A histidine at the start of a helix sits near the middle of the site studied here, with a short loop and a lysine on one side and a largely nonpolar surface between helices on the other. The target is a DUF4287 domain-containing protein from unclassified Candidatus Cloacimonadota, possibly just one domain of it, and the binder is an antibody Fv. Every structure and every effect on binding below is a computer prediction, plausible perhaps, but never measured.

Target: MAKNRIEKATESMIKNLQENTGKSMEEWITILNEQALLRTSDKVNFLKVQHSLGHGYAGLIVYQAKLASAGTEESPEELVTKQFIGKENLKPIYDKILEAVLKFGDDVEIAPRNSYVSLRRNVQFAMLTPATKIRFDIALKLKDVVPDEILEAMPNPGMCTHRISLKTEEDITDQVISWIKAAYERA

Starting design: VH: QVQLVQSGGGVVQPRRSLRLSCAASGFTFSSFDMHWVRQAPGKGLEWVAVIDMFFGSKYYADSVKGRFTVSRDNSKNTLYLQMNSLRAEDTSVYYCARVNLNLPGAPPNDEPLDTWGQGTLVTVSS VL: QPVLTQPPSASGSPGQRVTISCSGSSSNIGVFGVNWYQQLPGTAPKLLIYSNNNRASGVPDRFSGSKSGTSASLAISGLQSEDEAVYYCAAFDLISSNPIVFGGGTKLTVL

The predicted pose of the binder on its target:
């Protein structure tokens, strides 16, 4: 199932929901839907007041109930396909990077988003982006690593600190793979 | 690095308005609940408002309901506090802050403010 | 009457252990996690402790939190001059429905 930005940001909350609240997401959605409340604020308040949930978990449950009632999310395959429309020349770079990354360990998660593919372990360690029609970008989480000729520091670091830019499959060198593995090992 | 940089404070007369801004960087702004907290001179901290990440739902302390409006512009990574009908008791340093519910071991029932802006002084006097 | 009650001041000498209390009720500390914030003079508050007893990133292990019933405690061992600050407890409160209510703060003086 594809994960959007909100699902990614709340991934730990979703993972720990049953342990931390005593009920599964499905159970919470059932409890909420039984109330037949129309307004989002009433749903949040119901969970906070009647079930002693904090504001963050109450909001999460109402949001997830909305997704469940709205039908299907886009599949991971659909999200990847959309990113490469008009950029099909970059797909072989993506495929080769994925092949290498999946060999790092059985704990690698491939999480497509609307405009990039997140590579995750315990935390996100890389973002793969068909950035232009001719440039494929690999953003990496490598705090305190000195940049080199291929590993650029990002001007506004967020979760990822560095970027490698590739134009062709031949640009995927052992050094490129080693930098991605370094980010993986630190996750 | 995760950072909140504030602006927009100043000295204003009672019943006038001000808008405070809080610019975020170093994190995916749209994925976090954002709060305003204030501190009157020589006094303690007082929670003011929250805007959530899921629906943009807004909640306010009773002391500011109907006068203050919290908002966010995710395309600019900026949180705002519109303060109308200002009173002398609104004189405070105003802080923006981010709730992080993904901290290790965080239970569902607390609202840890893991990142704070530097604070903006608002003085309401005639 | 404040929702969360802290002593207005505390003091200790370098190297000593100091505890700061936070008294609440069954509508807040009794059911919800307690956060502690440190405010150094002239600065914004900083998260020290969340969810009763977890240290925020970069907080030395001489800071610890605990909760018993409707009361919470912040302990600072090996007291240092840089620990001189105001300390606030905070929790969610069902009665006010505020996602965060703060204690009145405790000014810690290092002698």
């Amino acid at each position: 199932m594809a994960k959007n930005r909100i699902e990614k940001a709340t991934e730990s909350m979703i993972k720990n929901l049953q342990e931390n609240t005593g009920k599964s997401m499905e159970e919470w959605i059932t409890i909420l839907n039984e109330q037949a409340l129309l307004r989002t604020s009433d749903k949040v308040n119901f969970l906070k007041v009647q079930h002693s949930l904090g504001h963050g978990y109450a909001g999460l449950i109402v949001y997830q109930a909305k997704l469940a009632s709205a039908g299907t999310e886009e599949s991971p395959e659909e999200l990847v396909t959309k990113q490469f429309i008009g950029k099909e020349n970059l797909k072989p770079i993506y495929d080769k990077i994925l092949e290498a990354v999946l060999k790092f360990g059985d704990d690698v998660e491939i999480a497509p988003r609307n405009s990039y593919v997140s590579l995750r372990r315990n935390v996100q360690f890389a973002m793969l982006t068909p950035a232009t029609k001719i440039r494929f970008d690999i953003a990496l989480k490598l705090k305190d690593v000195v940049p080199d000729e291929i590993l650029e520091a990002m001007p506004n670091p967020g979760m990822c600190t560095h970027r490698i830019s590739l134009k062709t499959e031949e640009d995927i060198t052992d050094q490129v793979i080693s930098w991605i593995k370094a980010a993986y090992e630190r996750a | 690095q995760v950072q909140l940089v504030q602006s927009g404070g100043g000295v204003v007369q009672p019943r006038r308005s001000l808008r405070l801004s809080c610019a975020a960087s170093g994190f995916t702004f749209s994925s976090f609940d954002m709060h305003w907290v204030r501190q009157a001179p020589g006094k303690g901290l007082e929670w003011v408002a929250v805007i959530d990440m899921f629906f943009g739902s807004k909640y306010y302390a009773d002391s500011v309901k109907g006068r203050f409006t919290v908002s966010r512009d995710n395309s600019k990574n900026t949180l705002y506090l519109q303060m109308n009908s200002l009173r002398a008791e609104d004189t405070s340093v105003y802080y923006c802050a981010r709730v992080n519910l993904n901290l290790p071991g965080a239970p569902p029932n607390d609202e840890p403010l893991d990142t704070w802006g530097q604070g903006t002084l608002v003085t309401v006097s005639s | 009457q404040p929702v969360l009650t802290q002593p207005p001041s505390a003091s200790g000498s370098p190297g000593q252990r100091v505890t700061i209390s936070c008294s609440g009720s069954s509508s807040n500390i009794g059911v919800f996690g307690v956060n502690w914030y440190q405010q150094l003079p002239g600065t914004a508050p900083k998260l020290l402790i969340y969810s009763n007893n977890n240290r925020a990133s970069g907080v030395p292990d001489r800071f610890s939190g605990s909760k018993s019933g409707t009361s919470a405690s912040l302990a600072i061992s090996g007291l240092q001059s840089e620990d001189e600050a105001v300390y606030y407890c905070a929790a969610f409160d069902l009665i006010s429905s505020n996602p965060i209510v703060f204690g009145g703060g405790t000014k810690l003086t290092v002698l």

Numbering runs sequentially along each chain, without an antibody numbering scheme. Binder residues carry the prefix VH or VL, and residues without a prefix belong to the target.

In the starting design, the histidine, H55, lies against VH Y59 and VH E111. The rings of VH F54 and VH F55 flank Y63, CDR-H3 stretches across M13, N20 and Y57, and the light chain reaches K48 and S52. Each candidate makes a single edit to the running best, which begins as this design.

Problem: What happens when VL I95G removes a branched side chain from CDR-L3?

Solution: The modelled interaction gets stronger, and this candidate becomes the running best. Neither the isoleucine nor the glycine holds a steady contact with the target, so contacts do not explain the gain. Glycine permits backbone angles that isoleucine resists, which may help the loop settle.

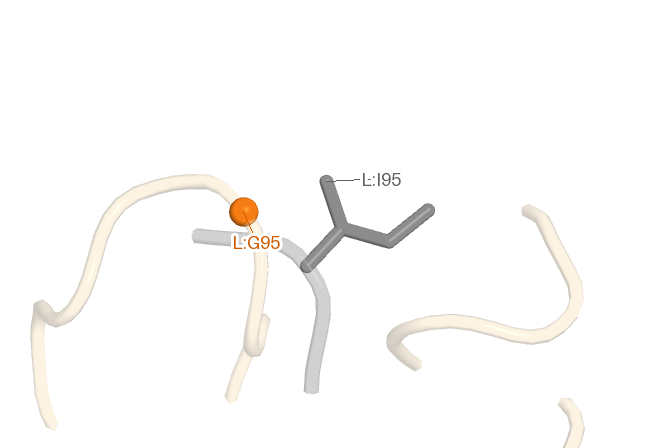
The VL I95G edit, with no target residue near enough to draw; close-ups show the old side chain in gray, the new one in orange and target residues in blue. The close-ups each come from a single predicted structure, whose polar contacts are dashed; the text counts only contacts that most of the models share.

Problem: How does the design respond to VL F32S, which trades a CDR-L1 ring for a small polar group?

Solution: Predicted binding is about the same, so the running best stands. The phenylalanine rests against S52, whereas the serine makes no lasting contact. VL V31 takes over at S52, and VL F92 shifts from K48 to L53 and G54. Neighbors seem able to make up for the missing ring.

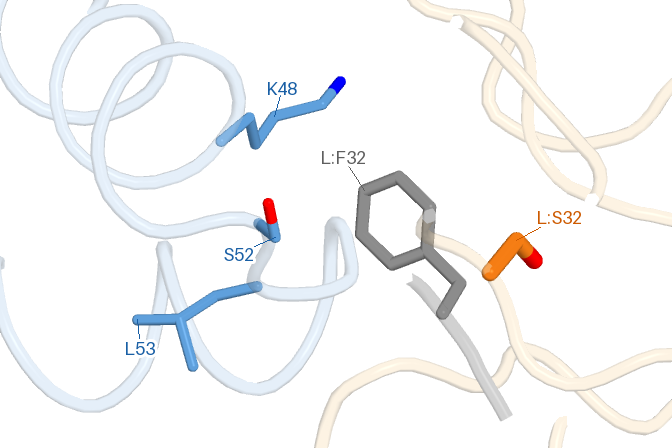
The VL F32S edit, shown with target K48, S52 and L53.

Problem: What does one added hydroxyl do in the CDR-H2 edit VH F54Y?

Solution: The edit is computed to be strongly unfavorable and is dropped. The phenylalanine lies against G59, L60 and Y63, but with tyrosine the binder cannot be placed on the target with confidence. A hydroxyl is costly to bury without a hydrogen-bonding partner. That may be the trouble here, although there is no reliable structure to confirm it.

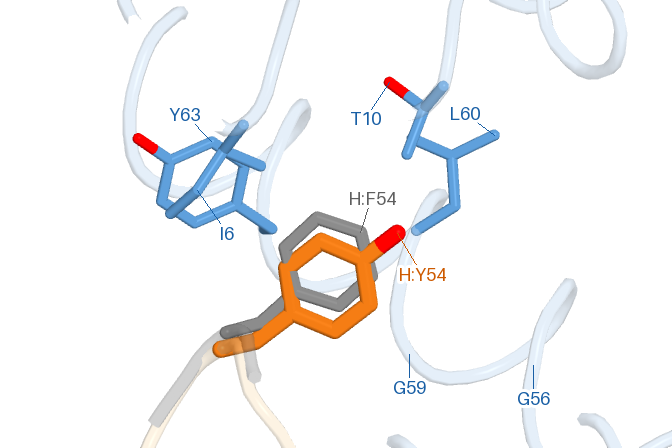
The VH F54Y edit, shown with target I6, T10, G56, G59, L60 and Y63.

Problem: What follows when VH P107K replaces a CDR-H3 proline with a flexible, charged residue?

Solution: This edit is computed to be favorable and joins the running best. The proline only grazes N20, and the lysine only grazes N20 and Y57. Meanwhile VH L101 loses a backbone hydrogen bond to Y57, and VH P108 leaves T21 and L53. These changes offer no clear reason for the gain, though releasing the proline's constraint might let the loop sit more comfortably.

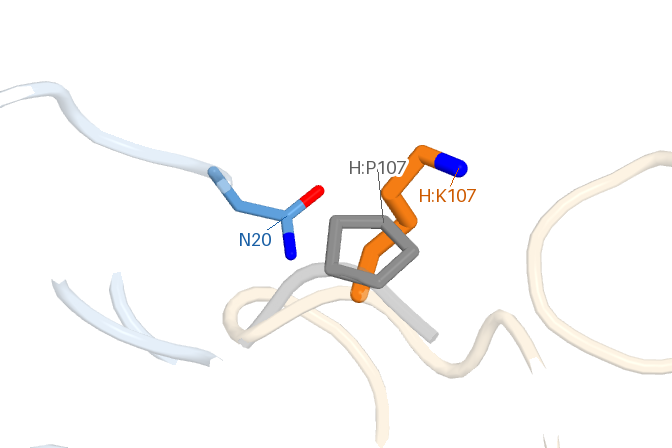
The VH P107K edit, shown with target N20.

Problem: What is the effect of VH F54G, which strips this CDR-H2 position of its side chain?

Solution: The modelled interaction gets much weaker, and the phenylalanine stays. In the running best its ring nestles among I6, T10, G59, L60 and Y63. With glycine, no dependable binding arrangement emerges. The ring probably serves as an anchor, filling the space that the target's G59 leaves open between larger residues.

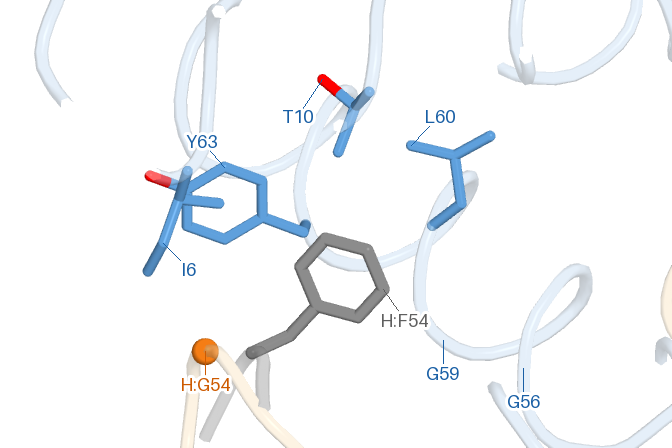
The VH F54G variant laid onto the earlier design's pose, with target I6, T10, G56, G59, L60 and Y63.

Problem: And what of VH F54W, which puts a larger ring system in the same place?

Solution: The edit is computed to be roughly neutral and is not adopted. Tryptophan keeps G59, L60 and Y63, exchanges I6 and T10 for M13, and forms a hydrogen bond to the backbone of G56. Elsewhere, VH N102 loses its hydrogen bond to S12. Size alone is therefore unlikely to explain the tyrosine result. This spot seems to want an aromatic ring, and to accept a polar group that can find a partner.

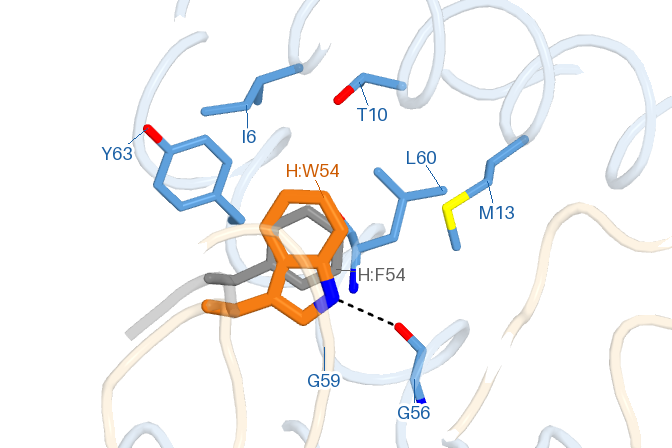
The VH F54W edit, shown with target I6, T10, M13, G56, G59, L60 and Y63.

Problem: What comes of taking a negative charge out of CDR-H2 with VH D52S?

Solution: The modelled interaction weakens, so the aspartate is retained. It only brushes H55, and the serine has no consistent contact at all. The design loses ground even though VH F55 gains K66, VL P99 gains H55 and VH K107 forms a hydrogen bond to N20. The aspartate may support the shape of its loop or suit the nearby histidine electrostatically, but the contacts leave this unsettled.

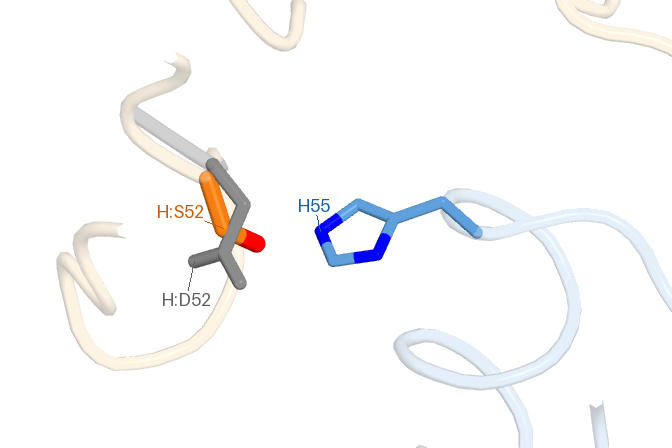
The VH D52S edit, shown with target H55.

Problem: How does VH S31V, a swap from polar to nonpolar in CDR-H1, affect the design?

Solution: The modelled interaction gets stronger, and the edit is carried forward. Serine makes only glancing contact with R5 and A9, while valine packs against both and against I6. Its methyl groups plausibly match the nonpolar face of this helix, which includes the hydrocarbon stem of the arginine.

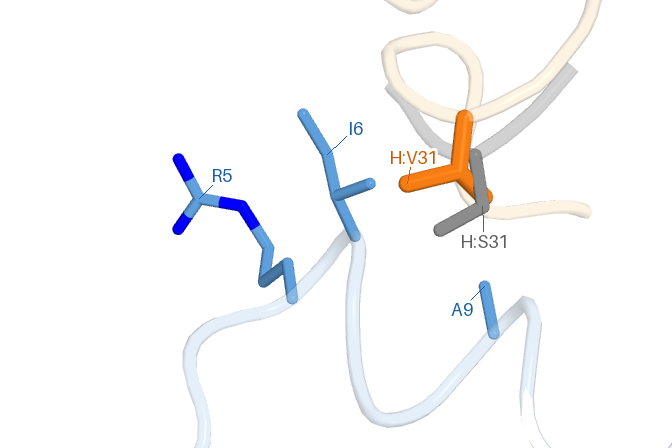
The VH S31V edit, shown with target R5, I6 and A9.

Problem: What changes when VL V31T puts a hydroxyl in place of a methyl in CDR-L1?

Solution: Predicted binding hardly moves, and the running best keeps its valine. That residue skims S52, and the similarly shaped threonine sits more firmly against it. A closer touch at this polar edge of the site apparently counts for little.

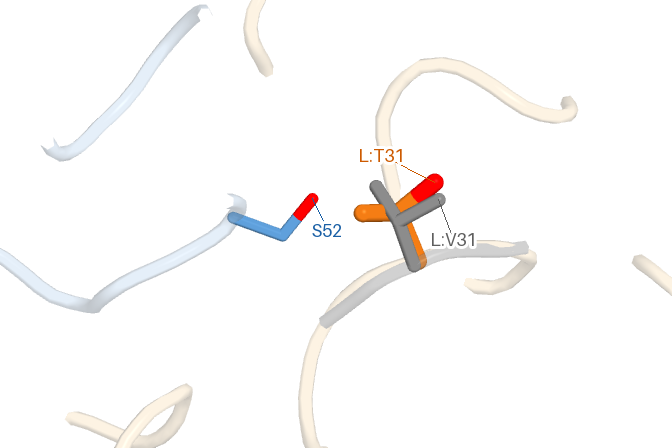
The VL V31T edit, shown with target S52.

Problem: Where does the CDR-H3 edit VH P108A leave the design?

Solution: It is computed to be unfavorable and is set aside. Proline packs against L17, N20 and Y57, and its backbone forms a hydrogen bond with that of G54. Alanine keeps all of this except L17. The backbone hydrogen bond from VH A106 moves from N16 to N20, and VH N102 lets go of S12. The proline ring likely both reaches into a nonpolar recess and holds the loop in register.

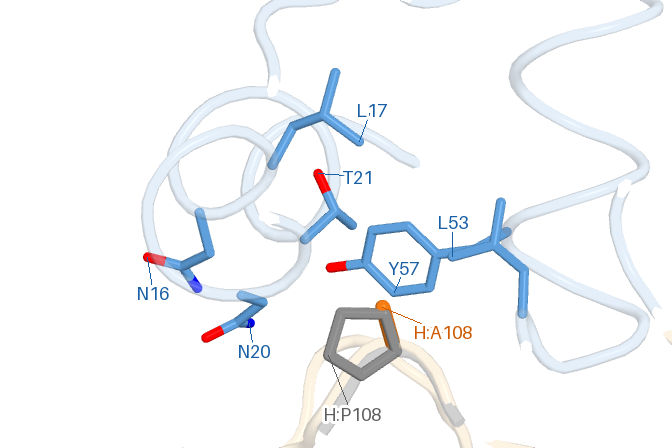
The VH P108A edit, shown with target N16, L17, N20, T21, L53 and Y57.

Problem: What happens when VL F92N exchanges a CDR-L3 ring for a small amide?

Solution: The edit is computed to be favorable, giving a new running best. Phenylalanine simply leans on K48, whereas asparagine both packs against it and forms a hydrogen bond with it. The backbone of VL D93 also bonds to K48, VH V50 meets H55 and VH Y59 meets S41, while VH F55 leaves T40. An amide oxygen is a natural partner for a lysine's charged tip, and the smaller residue may also let its neighbors approach.

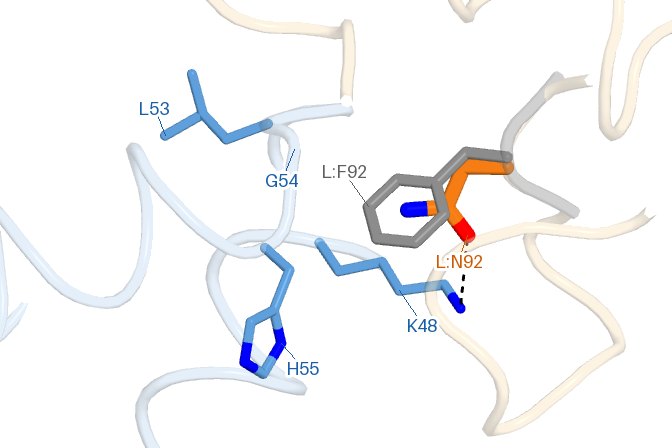
The VL F92N edit, shown with target K48, L53, G54 and H55.

Problem: What does shortening a CDR-H3 glutamate through VH E111S do?

Solution: The modelled interaction is about as strong as before, and the glutamate remains. It packs against H55 and forms hydrogen bonds to the backbone of H55 and G56, while serine merely grazes G54 and H55. VH F55 regains T40. A carboxylate suits the exposed backbone NH groups at the start of a helix, but the cost of pulling it out of water may cancel the benefit.

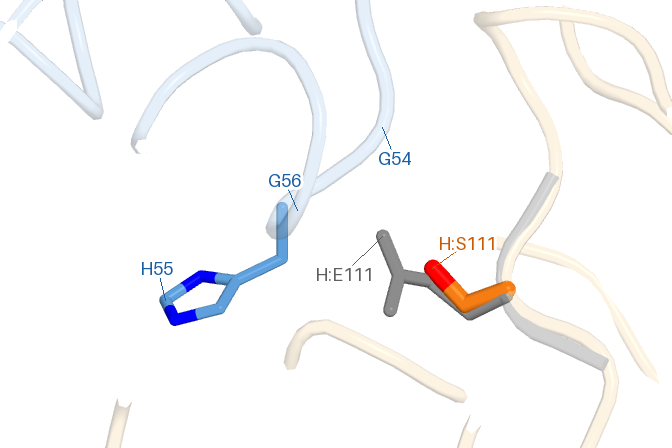
The VH E111S edit, shown with target G54, H55 and G56.

Problem: How does CDR-L3 take VL D93W, which replaces a small acid with a bulky aromatic?

Solution: The modelled interaction gets weaker, so the edit is discarded. Either residue bonds to K48 through its backbone, and the tryptophan side chain adds no contact. VH V50 loses H55, VH Y59 loses S41 and VL N92 stops packing against K48, although VL F32 reaches K48 and VH F55 returns to T40. The bulk may disturb the fit indirectly, or the lost charge may have complemented the lysine.

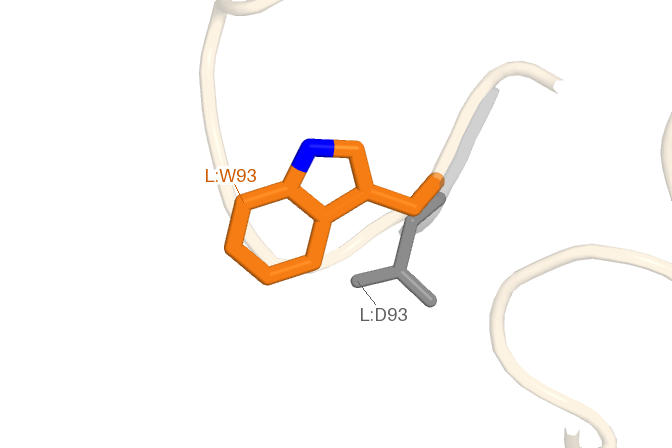
The VL D93W edit, with no target residue near enough to draw.

Problem: What results from enlarging a nonpolar CDR-H3 residue with VH L101W?

Solution: The computed effect is close to neutral, and leucine stays in the running best. Both side chains cover M13, G56 and Y57. With tryptophan, VH F55 picks up T40, but VH V31 loses I6 and VH N102 loses its hydrogen bond to the backbone of A9. Leucine seems to cover this patch well enough already.

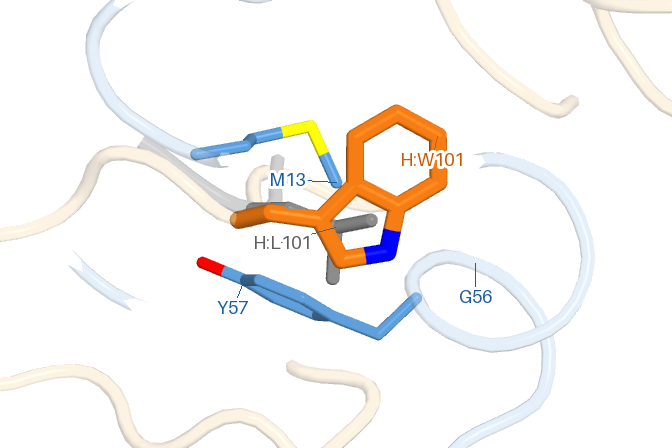
The VH L101W edit, shown with target M13, G56 and Y57.

Problem: What happens when VH P108K brings a long, charged side chain to this CDR-H3 position?

Solution: The edit is computed to be highly unfavorable and is not kept. The backbone bond with G54 survives, but lysine abandons the proline's place against L17, N20 and Y57. It lies instead along T21 and L53 and bonds to the backbone of H51. VH L101 gains backbone hydrogen bonds to N16 and Y57, and VH N102 bonds to the backbone of M13. Farther off, however, VH V31 loses R5 and VH F54 loses G59 and L60. The binder appears to shift, and its new hydrogen bonds seem a poor return for the lost nonpolar packing.

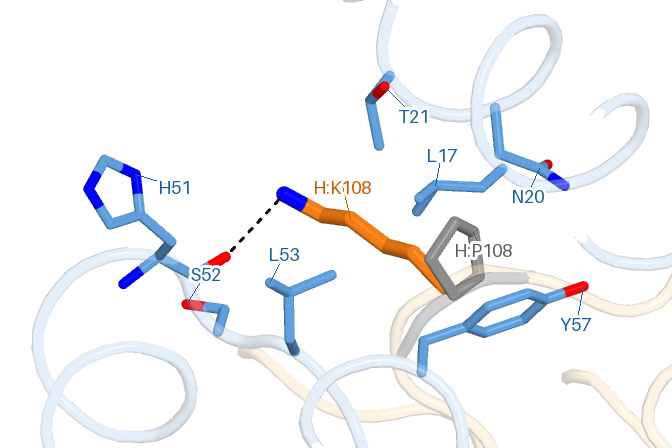
The VH P108K edit, with the old binder laid onto the new pose and target L17, N20, T21, H51, S52, L53 and Y57 drawn.

The best design overall combines VL I95G, VH P107K, VH S31V and VL F92N. Its modelled interaction is far stronger than that of the starting design, and its interface is predicted with confidence.

Final design: VH: QVQLVQSGGGVVQPRRSLRLSCAASGFTFSVFDMHWVRQAPGKGLEWVAVIDMFFGSKYYADSVKGRFTVSRDNSKNTLYLQMNSLRAEDTSVYYCARVNLNLPGAKPNDEPLDTWGQGTLVTVSS VL: QPVLTQPPSASGSPGQRVTISCSGSSSNIGVFGVNWYQQLPGTAPKLLIYSNNNRASGVPDRFSGSKSGTSASLAISGLQSEDEAVYYCAANDLGSSNPIVFGGGTKLTVL

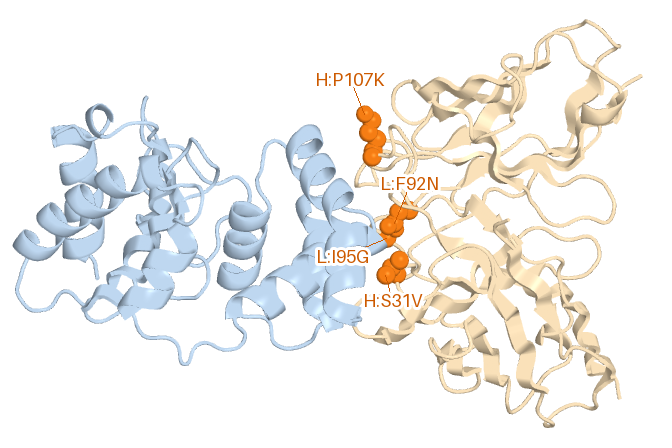
The whole final complex, with the target in pale blue, the binder in pale orange and side chains that differ from the start as orange spheres.

For this target, the predictions favor nonpolar anchors on the heavy chain and a polar grip from the light chain. VH F54 should remain a ring against I6, T10, G59, L60 and Y63, with tryptophan an acceptable substitute. VH P108 should remain proline against L17, N20 and Y57, and a small nonpolar residue such as VH V31 suits R5, I6 and A9. K48 is best met by the amide of VL N92, accompanied in the final model by backbone hydrogen bonds from VL D93, VL S96 and VL N98.

Away from close contact, the predictions favor VL G95 and VH K107, and they favor keeping VH D52 and VL D93. There is latitude at VL V31, VL F32, VH L101 and VH E111, where the substitutions tried make little computed difference. The edits to avoid are tyrosine or glycine in place of VH F54, alanine or especially lysine in place of VH P108, serine in place of VH D52 and tryptophan in place of VL D93.